# Substitutions in a minibinder against a Devosia glycosyl transferase domain

The surface this binder covered was built mainly from helices and neighbouring loops, with leucine and isoleucine side chains lying among polar and charged ones. It belonged to our target, a glycosyl transferase family 28 C-terminal domain-containing protein from Devosia sp.

The target sequence, possibly a single domain: MILLCVGNLHPFNRLVRAVDMWAINNPGTKIFAQIGQTEFSPDNIDSIKDFPTDEAREEKFKMADLLVCDLSIDLLLLASKNQLPVLALPRLSIFGEESGIAQTNLAEHLLSDDFIRIARDEAELQTMLSLPRKPLNSTADNKPNSLKNNLIQTIREAG

The 66-residue starting binder: MDEELEKLLKRGKELKERLDADNDVIAEILQQMFEVAGTASPEMRKEFAEILREILRLMREKAAQQ

Structure prediction before any mutation:
């Protein structure tokens, strides 16, 4: 099951529409969406505005094998707690999408890996939705680089 | 120069060291760091992103122990 979540604060019509359109050609894939403040009402996927309880949300996070969302810190944290891989579409200020500057800055520096994949636009999102997913295991994201090593050392020395 | 940025970086490092903090506190601090990072140098923005990535990795590891 794919879980789609939009942060509670602001609509994200572009994301919900892109997943709804993808579902037209992928009827065998179960999708459940929490669309929050989004005005677009999807026709091809099951959706709610908000989860009624934390337990209902947790049930969906445990059932899912992929979270599709905006590049929201709250959703990234929740996915990590549930070991749930993420496919994120950043909000963009050029479309008037709230938090678009912050999400764009995060996307520029937060490299895609086996846990978090970041789509640059709706077409790339739909392409990534159609790809086979790697299992979330220990081997795919163990790439040493000088930036990572410097950050780790800075944190240890500060701490 | 950017005393606010240094303060938030310290909070981010403390947050990483104390990963039993409330998730709401973690989310608030990380969100504040990212909002301030919009005025920071590219190197500082990279540092915030790496802190976030490491926190997310540690949360996944903690969850795997259950």
């Amino acid at each position: 099951m794919i879980l789609l979540c939009v942060g509670n604060l602001h609509p994200f019509n572009r994301l919900v529409r892109a997943v709804d359109m993808w579902a037209i050609n992928n009827p065998g894939t179960k999708i459940f969406a929490q669309i929050g403040q989004t005005e677009f009402s999807p026709d091809n996927i099951d959706s709610i505005k908000d989860f009624p309880t934390d337990e209902a949300r947790e049930e969906k996070f445990k059932m899912a094998d992929l979270l599709v969302c905006d590049l929201s810190i709250d959703l990234l944290l929740l996915a990590s707690k549930n070991q749930l891989p993420v496919l994120a579409l950043p909000r963009l200020s050029i479309f008037g999408e709230e938090s678009g500057i912050a999400q764009t800055n995060l996307a520029e520096h937060l490299l895609s890996d086996d846990f978090i994949r970041i789509a640059r636009d709706e077409a790339e999102l739909q392409t990534m939705l159609s790809l086979p997913r790697k299992p979330l295991n220990s081997t795919a994201d163990n790439k040493p680089n000088s930036l990572k090593n410097n950050l780790i050392q800075t944190i240890r020395e500060a701490g | 120069m950017d005393e606010e940025l240094e303060k938030l970086l310290k909070r981010g490092k403390e947050l990483k060291e104390r990963l039993d903090a409330d998730n709401d506190v973690i989310a608030e601090i990380l969100q504040q760091m990212f909002e301030v990072a919009g005025t920071a140098s590219p190197e500082m923005r990279k540092e915030f992103a790496e802190i976030l990535r490491e926190i997310l990795r540690l949360m996944r590891e903690k969850a795997a122990q259950q």

The binder met this surface with its second and third helices. A script chose the substitutions, and each mutant was compared with the parent sequence, meaning the best design up to that point. All structures and binding changes were computed, not measured in the lab.

## L30G and E50S

Let's begin on helix 2, where the binder's L30 rested against target I73 and L77. E50, on helix 3, had no lasting contact. In the prediction, the double mutant seemed to bind about as strongly as the parent sequence.

G30 only grazed I73, and S50 stayed clear. The binder's L52 now reached I73, perhaps offsetting the missing leucine.

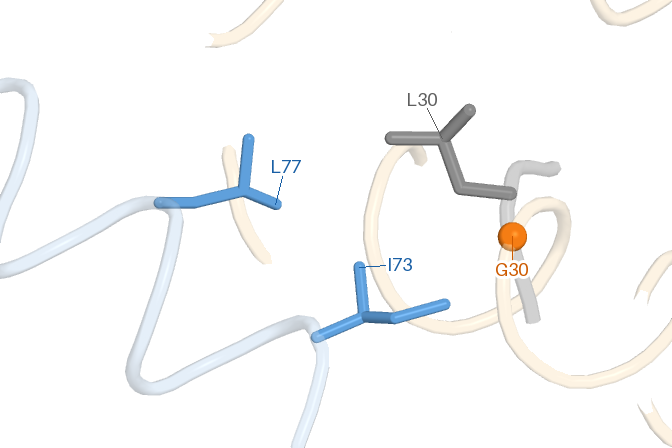
L30G beside target I73 and L77, with the old side chain gray, the new one orange and target residues blue. These views use one predicted model apiece and draw its polar contacts as dashes; some don't hold up in repeat predictions, and the text doesn't count them.

## A27L

The binder's A27, on helix 2, brushed target I73, D74 and L77. According to the model, leucine here left binding essentially unaffected.

L27 packed against all three, and the binder's F34 reached target Q103. Notice that extra contact did not make a better design.

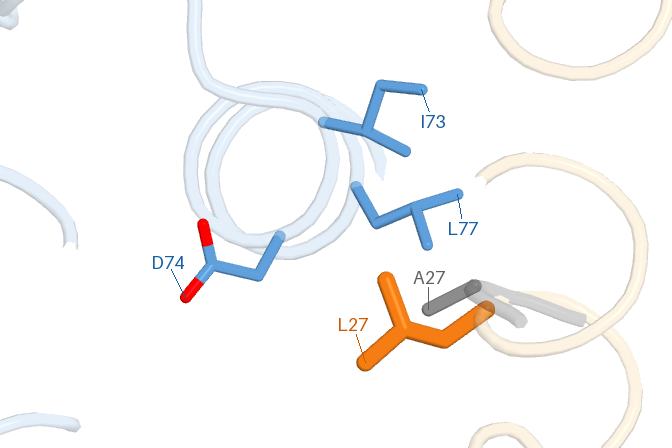
A27L with target I73, D74 and L77.

## A27P

Proline then replaced that same lightly engaged alanine. When assessed, the mutant was predicted to perform like the parent sequence.

P27 leaned on target L77. The binder's I26 lost L77 and its L30 lost I73, while F34 gained target Q103 and L52 gained I73. Proline often strains a helix, but the repacking may have compensated.

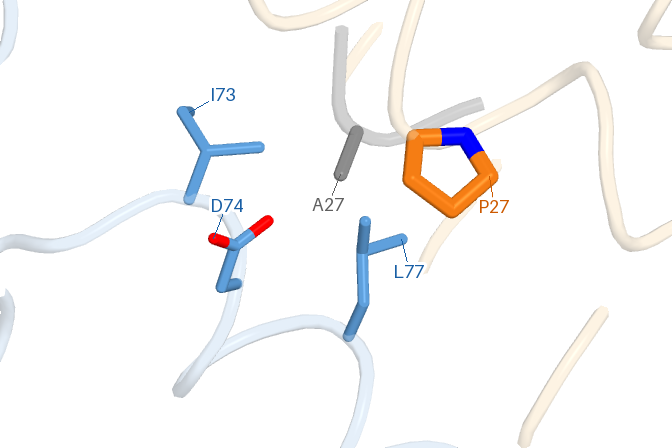
A27P with target I73, D74 and L77.

## L52E and A64V

On binder helix 3, L52 lay against target L106, and A64 skimmed target Q83. This mutant's predicted binding seemed far weaker than that of the parent sequence.

No reliable pose emerged. Putting a charge against a hydrophobic patch is costly, so L52E was the likelier cause, though neither substitution was tested alone.

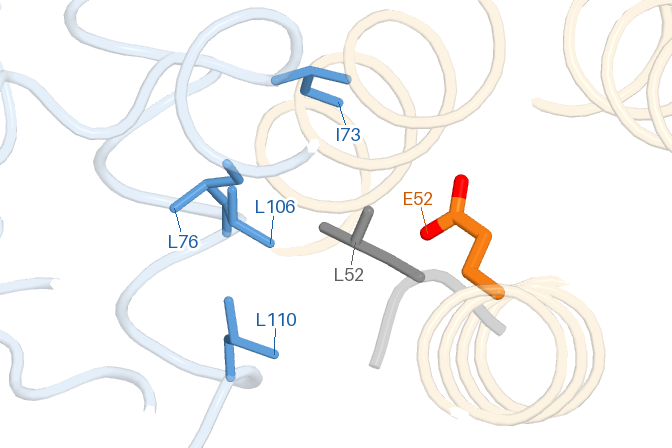
L52E laid onto the earlier pose, near target I73, L76, L106 and L110.

## F34M

The ring of F34, on binder helix 2, touched target I73, A102, N105 and L106. In the model, methionine left binding about where it was.

M34 kept all but N105, which now hydrogen-bonded to the backbone of binder G38, and binder L52 gained I73. A flexible hydrophobic chain could apparently stand in for the ring.

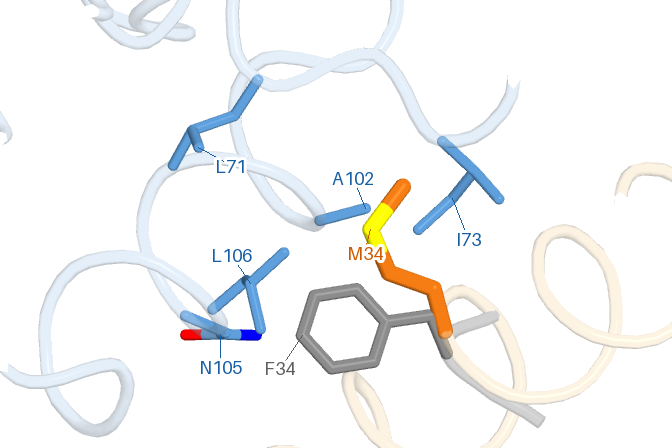
F34M among target L71, I73, A102, N105 and L106.

## A49L

The binder's A49, on helix 3, sat against target H109. With leucine there, computed performance roughly matched the parent sequence.

However, the binder took a different pose, in which L49 had no steady partner. The larger side chain may not have fitted the original arrangement.

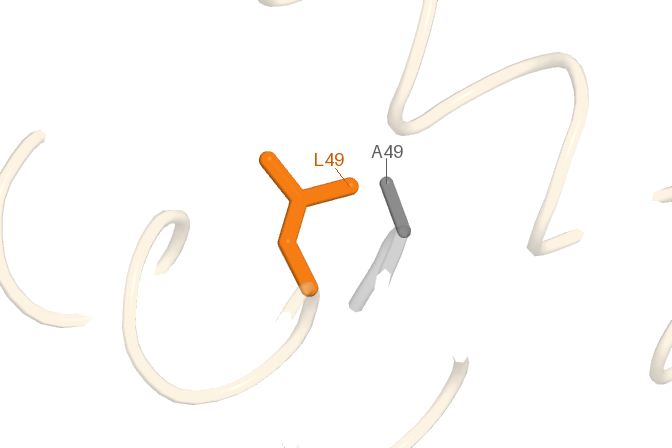
A49L, with the old binder laid onto the new pose.

## K46Q

One helical turn earlier, the binder's K46 also touched target H109. The glutamine mutant seemed, by prediction, to bind about as well as the parent sequence.

Q46 kept that packing and added a hydrogen bond to H109. Such bonds compete with water, which may explain the lack of gain.

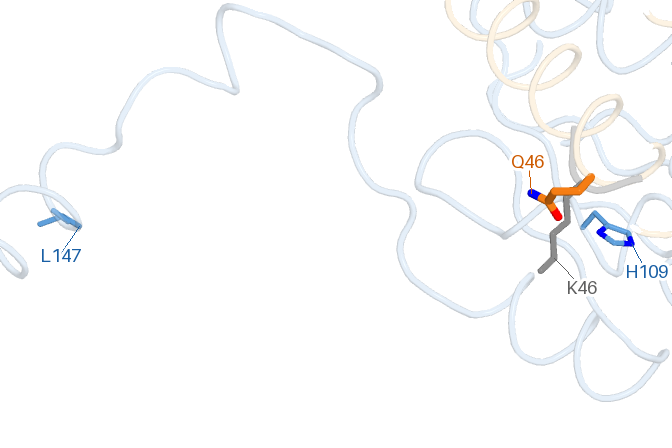
K46Q with target H109 and L147.

## L30V and R53Y

The binder's L30 covered target I73 and L77. Its R53, on helix 3, lay along target L110 and L111, hydrogen-bonded to the L111 backbone and formed a salt bridge with D113. According to the model, the pair sharply decreased binding.

The binder could not be placed with confidence. Because even glycine had been tolerated at position 30, suspicion fell on R53Y, as tyrosine cannot supply that salt bridge. Valine's part remained untested.

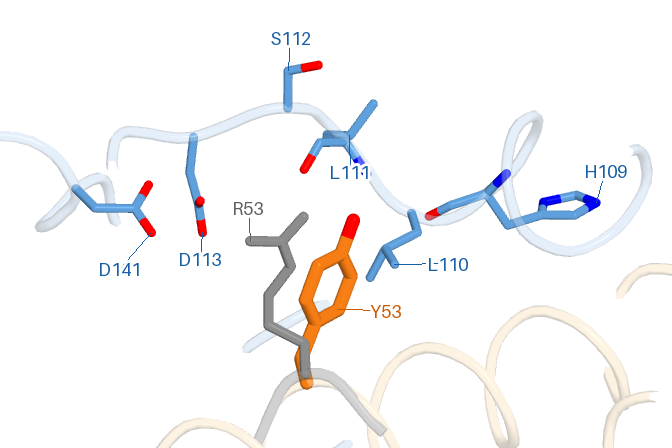
R53Y laid onto the earlier pose, near target residues including L110, L111 and D113.

## A40G

A40 sat in the loop between binder helices 2 and 3, without steady target contact. On assessment, the glycine mutant was predicted to outperform the parent sequence by a wide margin, and it became the new parent sequence.

G40 made no steady contact either. Elsewhere, binder F48 gained target I73, and binder R45 let go of H109. Glycine allows backbone angles that alanine disfavors, so the helices may have settled better, but the contacts alone did not explain so large a gain.

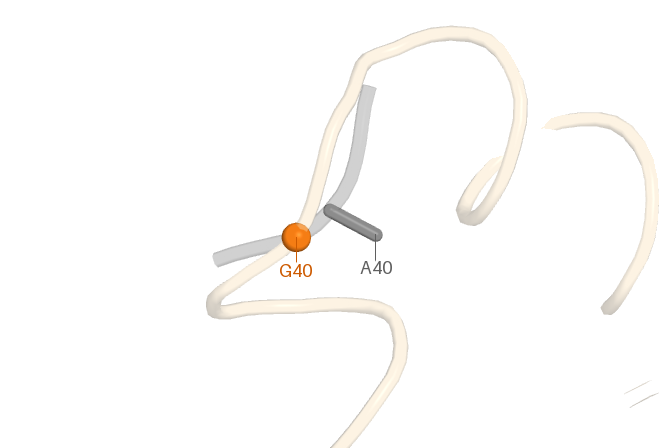
A40G, with the old binder laid onto the new pose.

## F48L and A49L

On binder helix 3, F48 now rested on target I73 and L106, and A49 on H109 and L110. With both changed to leucine, modelled binding appeared far weaker.

The pose changed, leaving L48 grazing target L77 and L49 without a steady partner. Losing the ring, crowding position 49, or both could have been responsible. Recall that A49L alone had also moved the earlier binder, though without penalty.

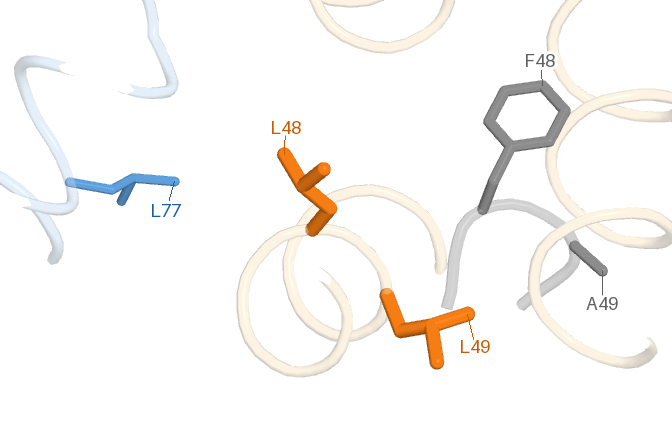
F48L and A49L near target L77, with the old binder laid onto the new pose.

## N23L and Q65A

N23, on binder helix 2, lightly touched target D74, L77, L78 and K81, while Q65, late in helix 3, had no stable contact. The model indicated that the pair increased binding, and both were carried forward alongside A40G.

L23 settled against target L77 and L78, whereas A65 stayed free. A leucine meeting other leucines was the plausible reason, although the substitutions were not separated.

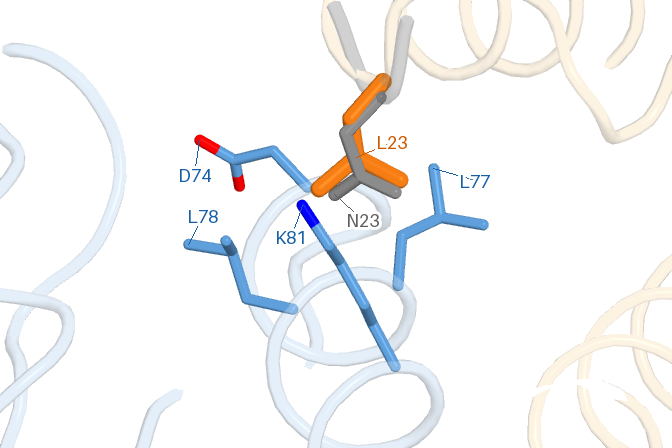
N23L with target D74, L77, L78 and K81.

## M59L

The binder's M59, on helix 3, pressed against target L77. The leucine mutant was predicted to perform like the updated parent sequence.

L59 only skimmed L77 and S80, and binder A63 lost target K81. Those contacts apparently had some slack.

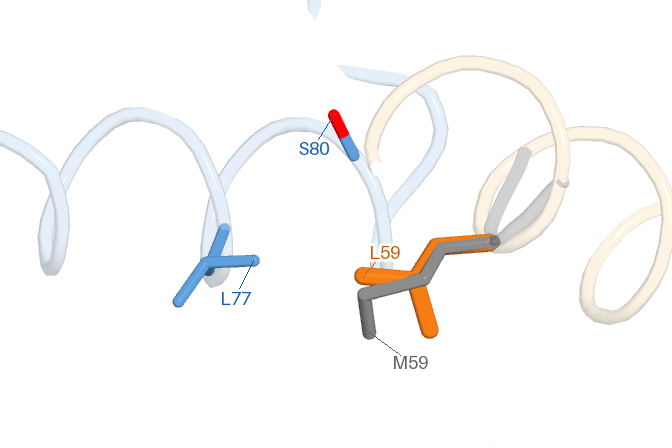
M59L near target L77 and S80, with the old binder laid onto the new pose.

## A37E

A37, late in binder helix 2, had no persistent target contact. With glutamate there, predicted binding seemed far weaker than for the parent sequence.

E37 found no partner either, but the pose shifted and binder F34 gained target A102. The contacts did not explain the loss; perhaps the larger, charged residue disturbed the binder's own packing.

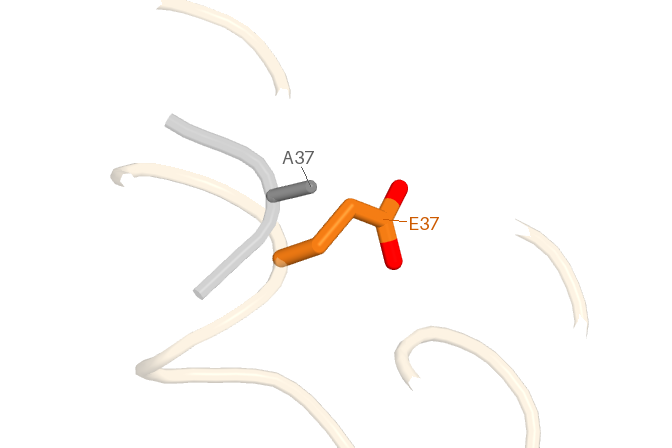
A37E, with the old binder laid onto the new pose.

## A37E and M59L

These substitutions were then combined, replacing the binder's noncontacting A37 and the M59 that touched target L77. According to the model, binding fell steeply.

E37 remained unengaged, and L59 brushed L77 and S80. Binder F34 gained target A102, but F34 and E35 both lost target I101, and A63 lost target K81. The single mutants pointed to A37E as the cause.

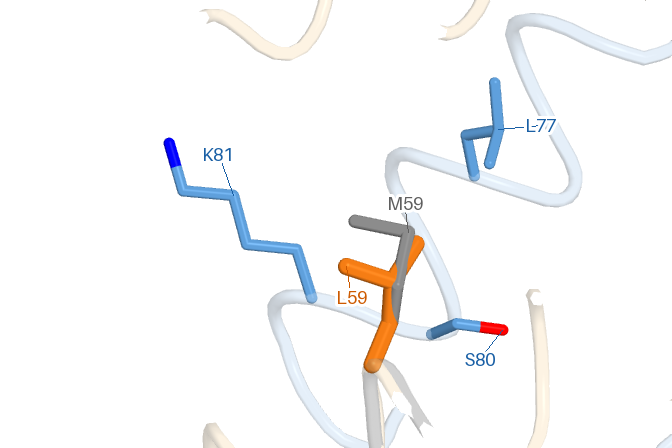
M59L with target L77, S80 and K81.

## R11K and A49G

R11, on binder helix 1, made no steady contact, while A49 rested on target H109. Once assessed, this mutant's computed performance was close to that of the parent sequence.

K11 stayed off the target, G49 grazed H109 and L110, and binder L52 gained L110. Closer packing nearby may have made up for the missing methyl group.

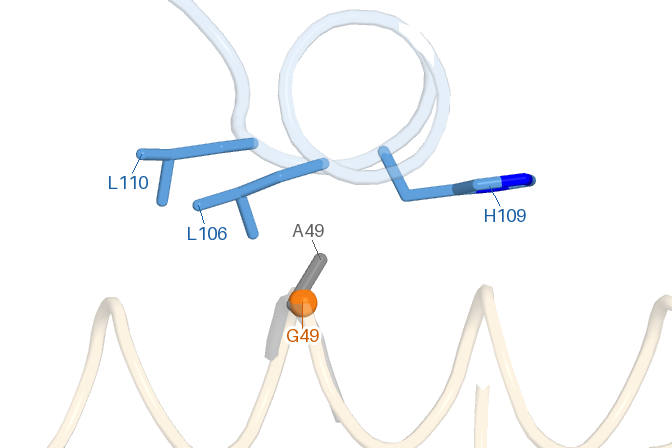
A49G with target L106, H109 and L110.

## L23Y and Q31E

On binder helix 2, L23 lay against target L77 and L78, and Q31 just reached I73. The mutant seemed to bind less strongly than the parent sequence in the prediction.

Y23 kept L78 and hydrogen-bonded to target R57, but gave up L77. E31 packed against I73, and binder A63 lost target K81. Either the lost leucine packing or a charge beside I73 could have accounted for the decline.

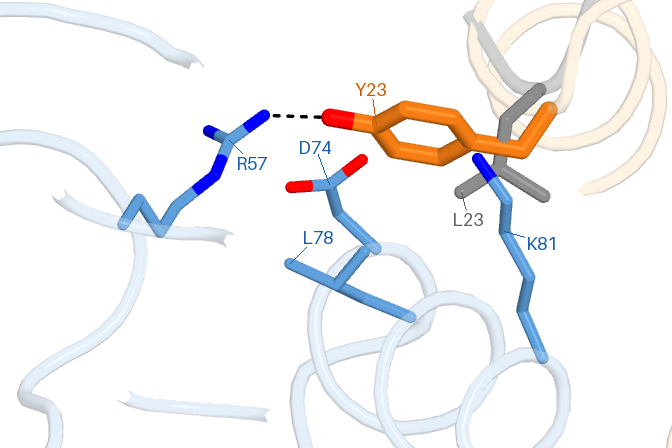
L23Y near target R57, D74, L78 and K81, with the old binder laid onto the new pose.

## E17G and D24E

Neither E17, on binder helix 1, nor D24, on helix 2, steadily touched the target. In the model, these substitutions left binding much the same.

The new residues also stayed out of the interface, which probably explains why.

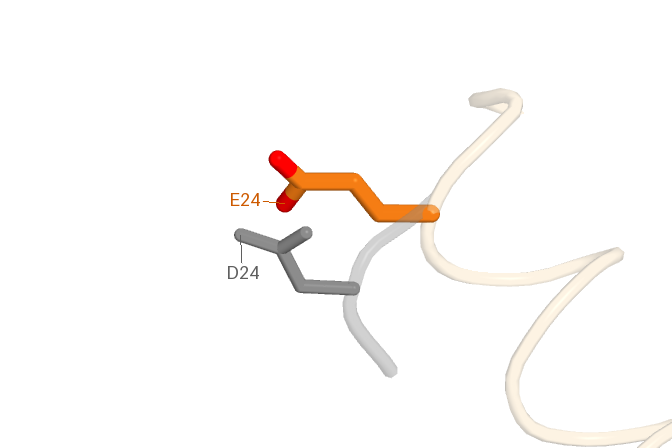
Close-up of D24E on the binder.

## A27L on the updated parent sequence

By now, the binder's A27 rested against target D74. Assessed in this setting, the leucine mutant was predicted to perform like the parent sequence.

L27 again covered I73, D74 and L77, while binder E35 lost target I101. As before, the added packing brought no clear benefit.

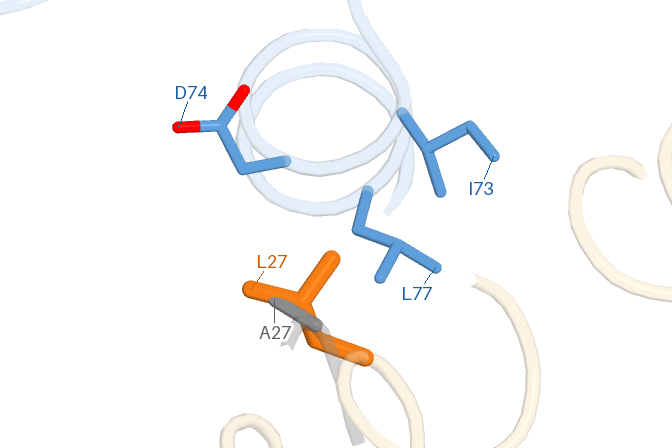
A27L beside target I73, D74 and L77.

## What this target wanted from a binder

The best design carried N23L, A40G and Q65A. It was predicted to bind far better than the start, with a confidently modelled interface.

Its sequence: MDEELEKLLKRGKELKERLDADLDVIAEILQQMFEVAGTGSPEMRKEFAEILREILRLMREKAAAQ

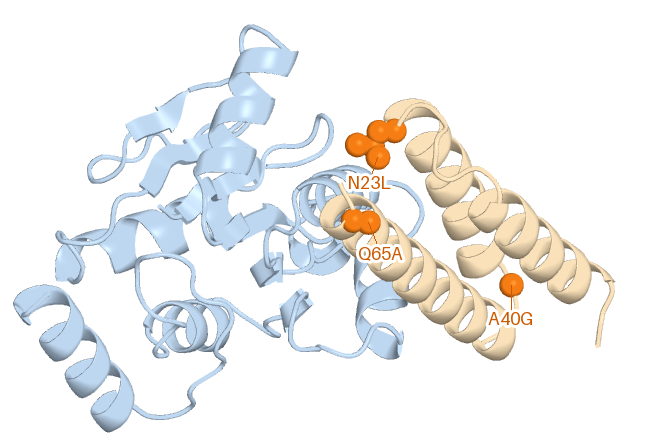
The final complex, with the target pale blue, the binder pale orange and side chains that differ from the start as orange spheres.

So what should we take away? The predictions favored a hydrophobic face over target I73, L76, L77, L78 and L106, supplied by binder L23, I26, L30, F34, F48, L52, L56 and M59. Leucine looked the best fit tried at 23, while 34 accepted methionine, 59 leucine and 30 even glycine. Around that face, the best design kept R53 against target D113 and the L111 backbone, K46 and A49 on target H109, and R60 on target S80 and F115. Glycine at loop position 40 gave the largest gain without steadily touching the target.

The predictions disfavored glutamate at binder position 37 and, less certainly because they came in pairs, a charge at 52, tyrosine at 53, leucines at both 48 and 49, and L23Y with Q31E. Extra bulk at 27 earned nothing. They favored keeping the centre of the interface hydrophobic, the arginine at 53 in place, and the residues at 37 and 40 small.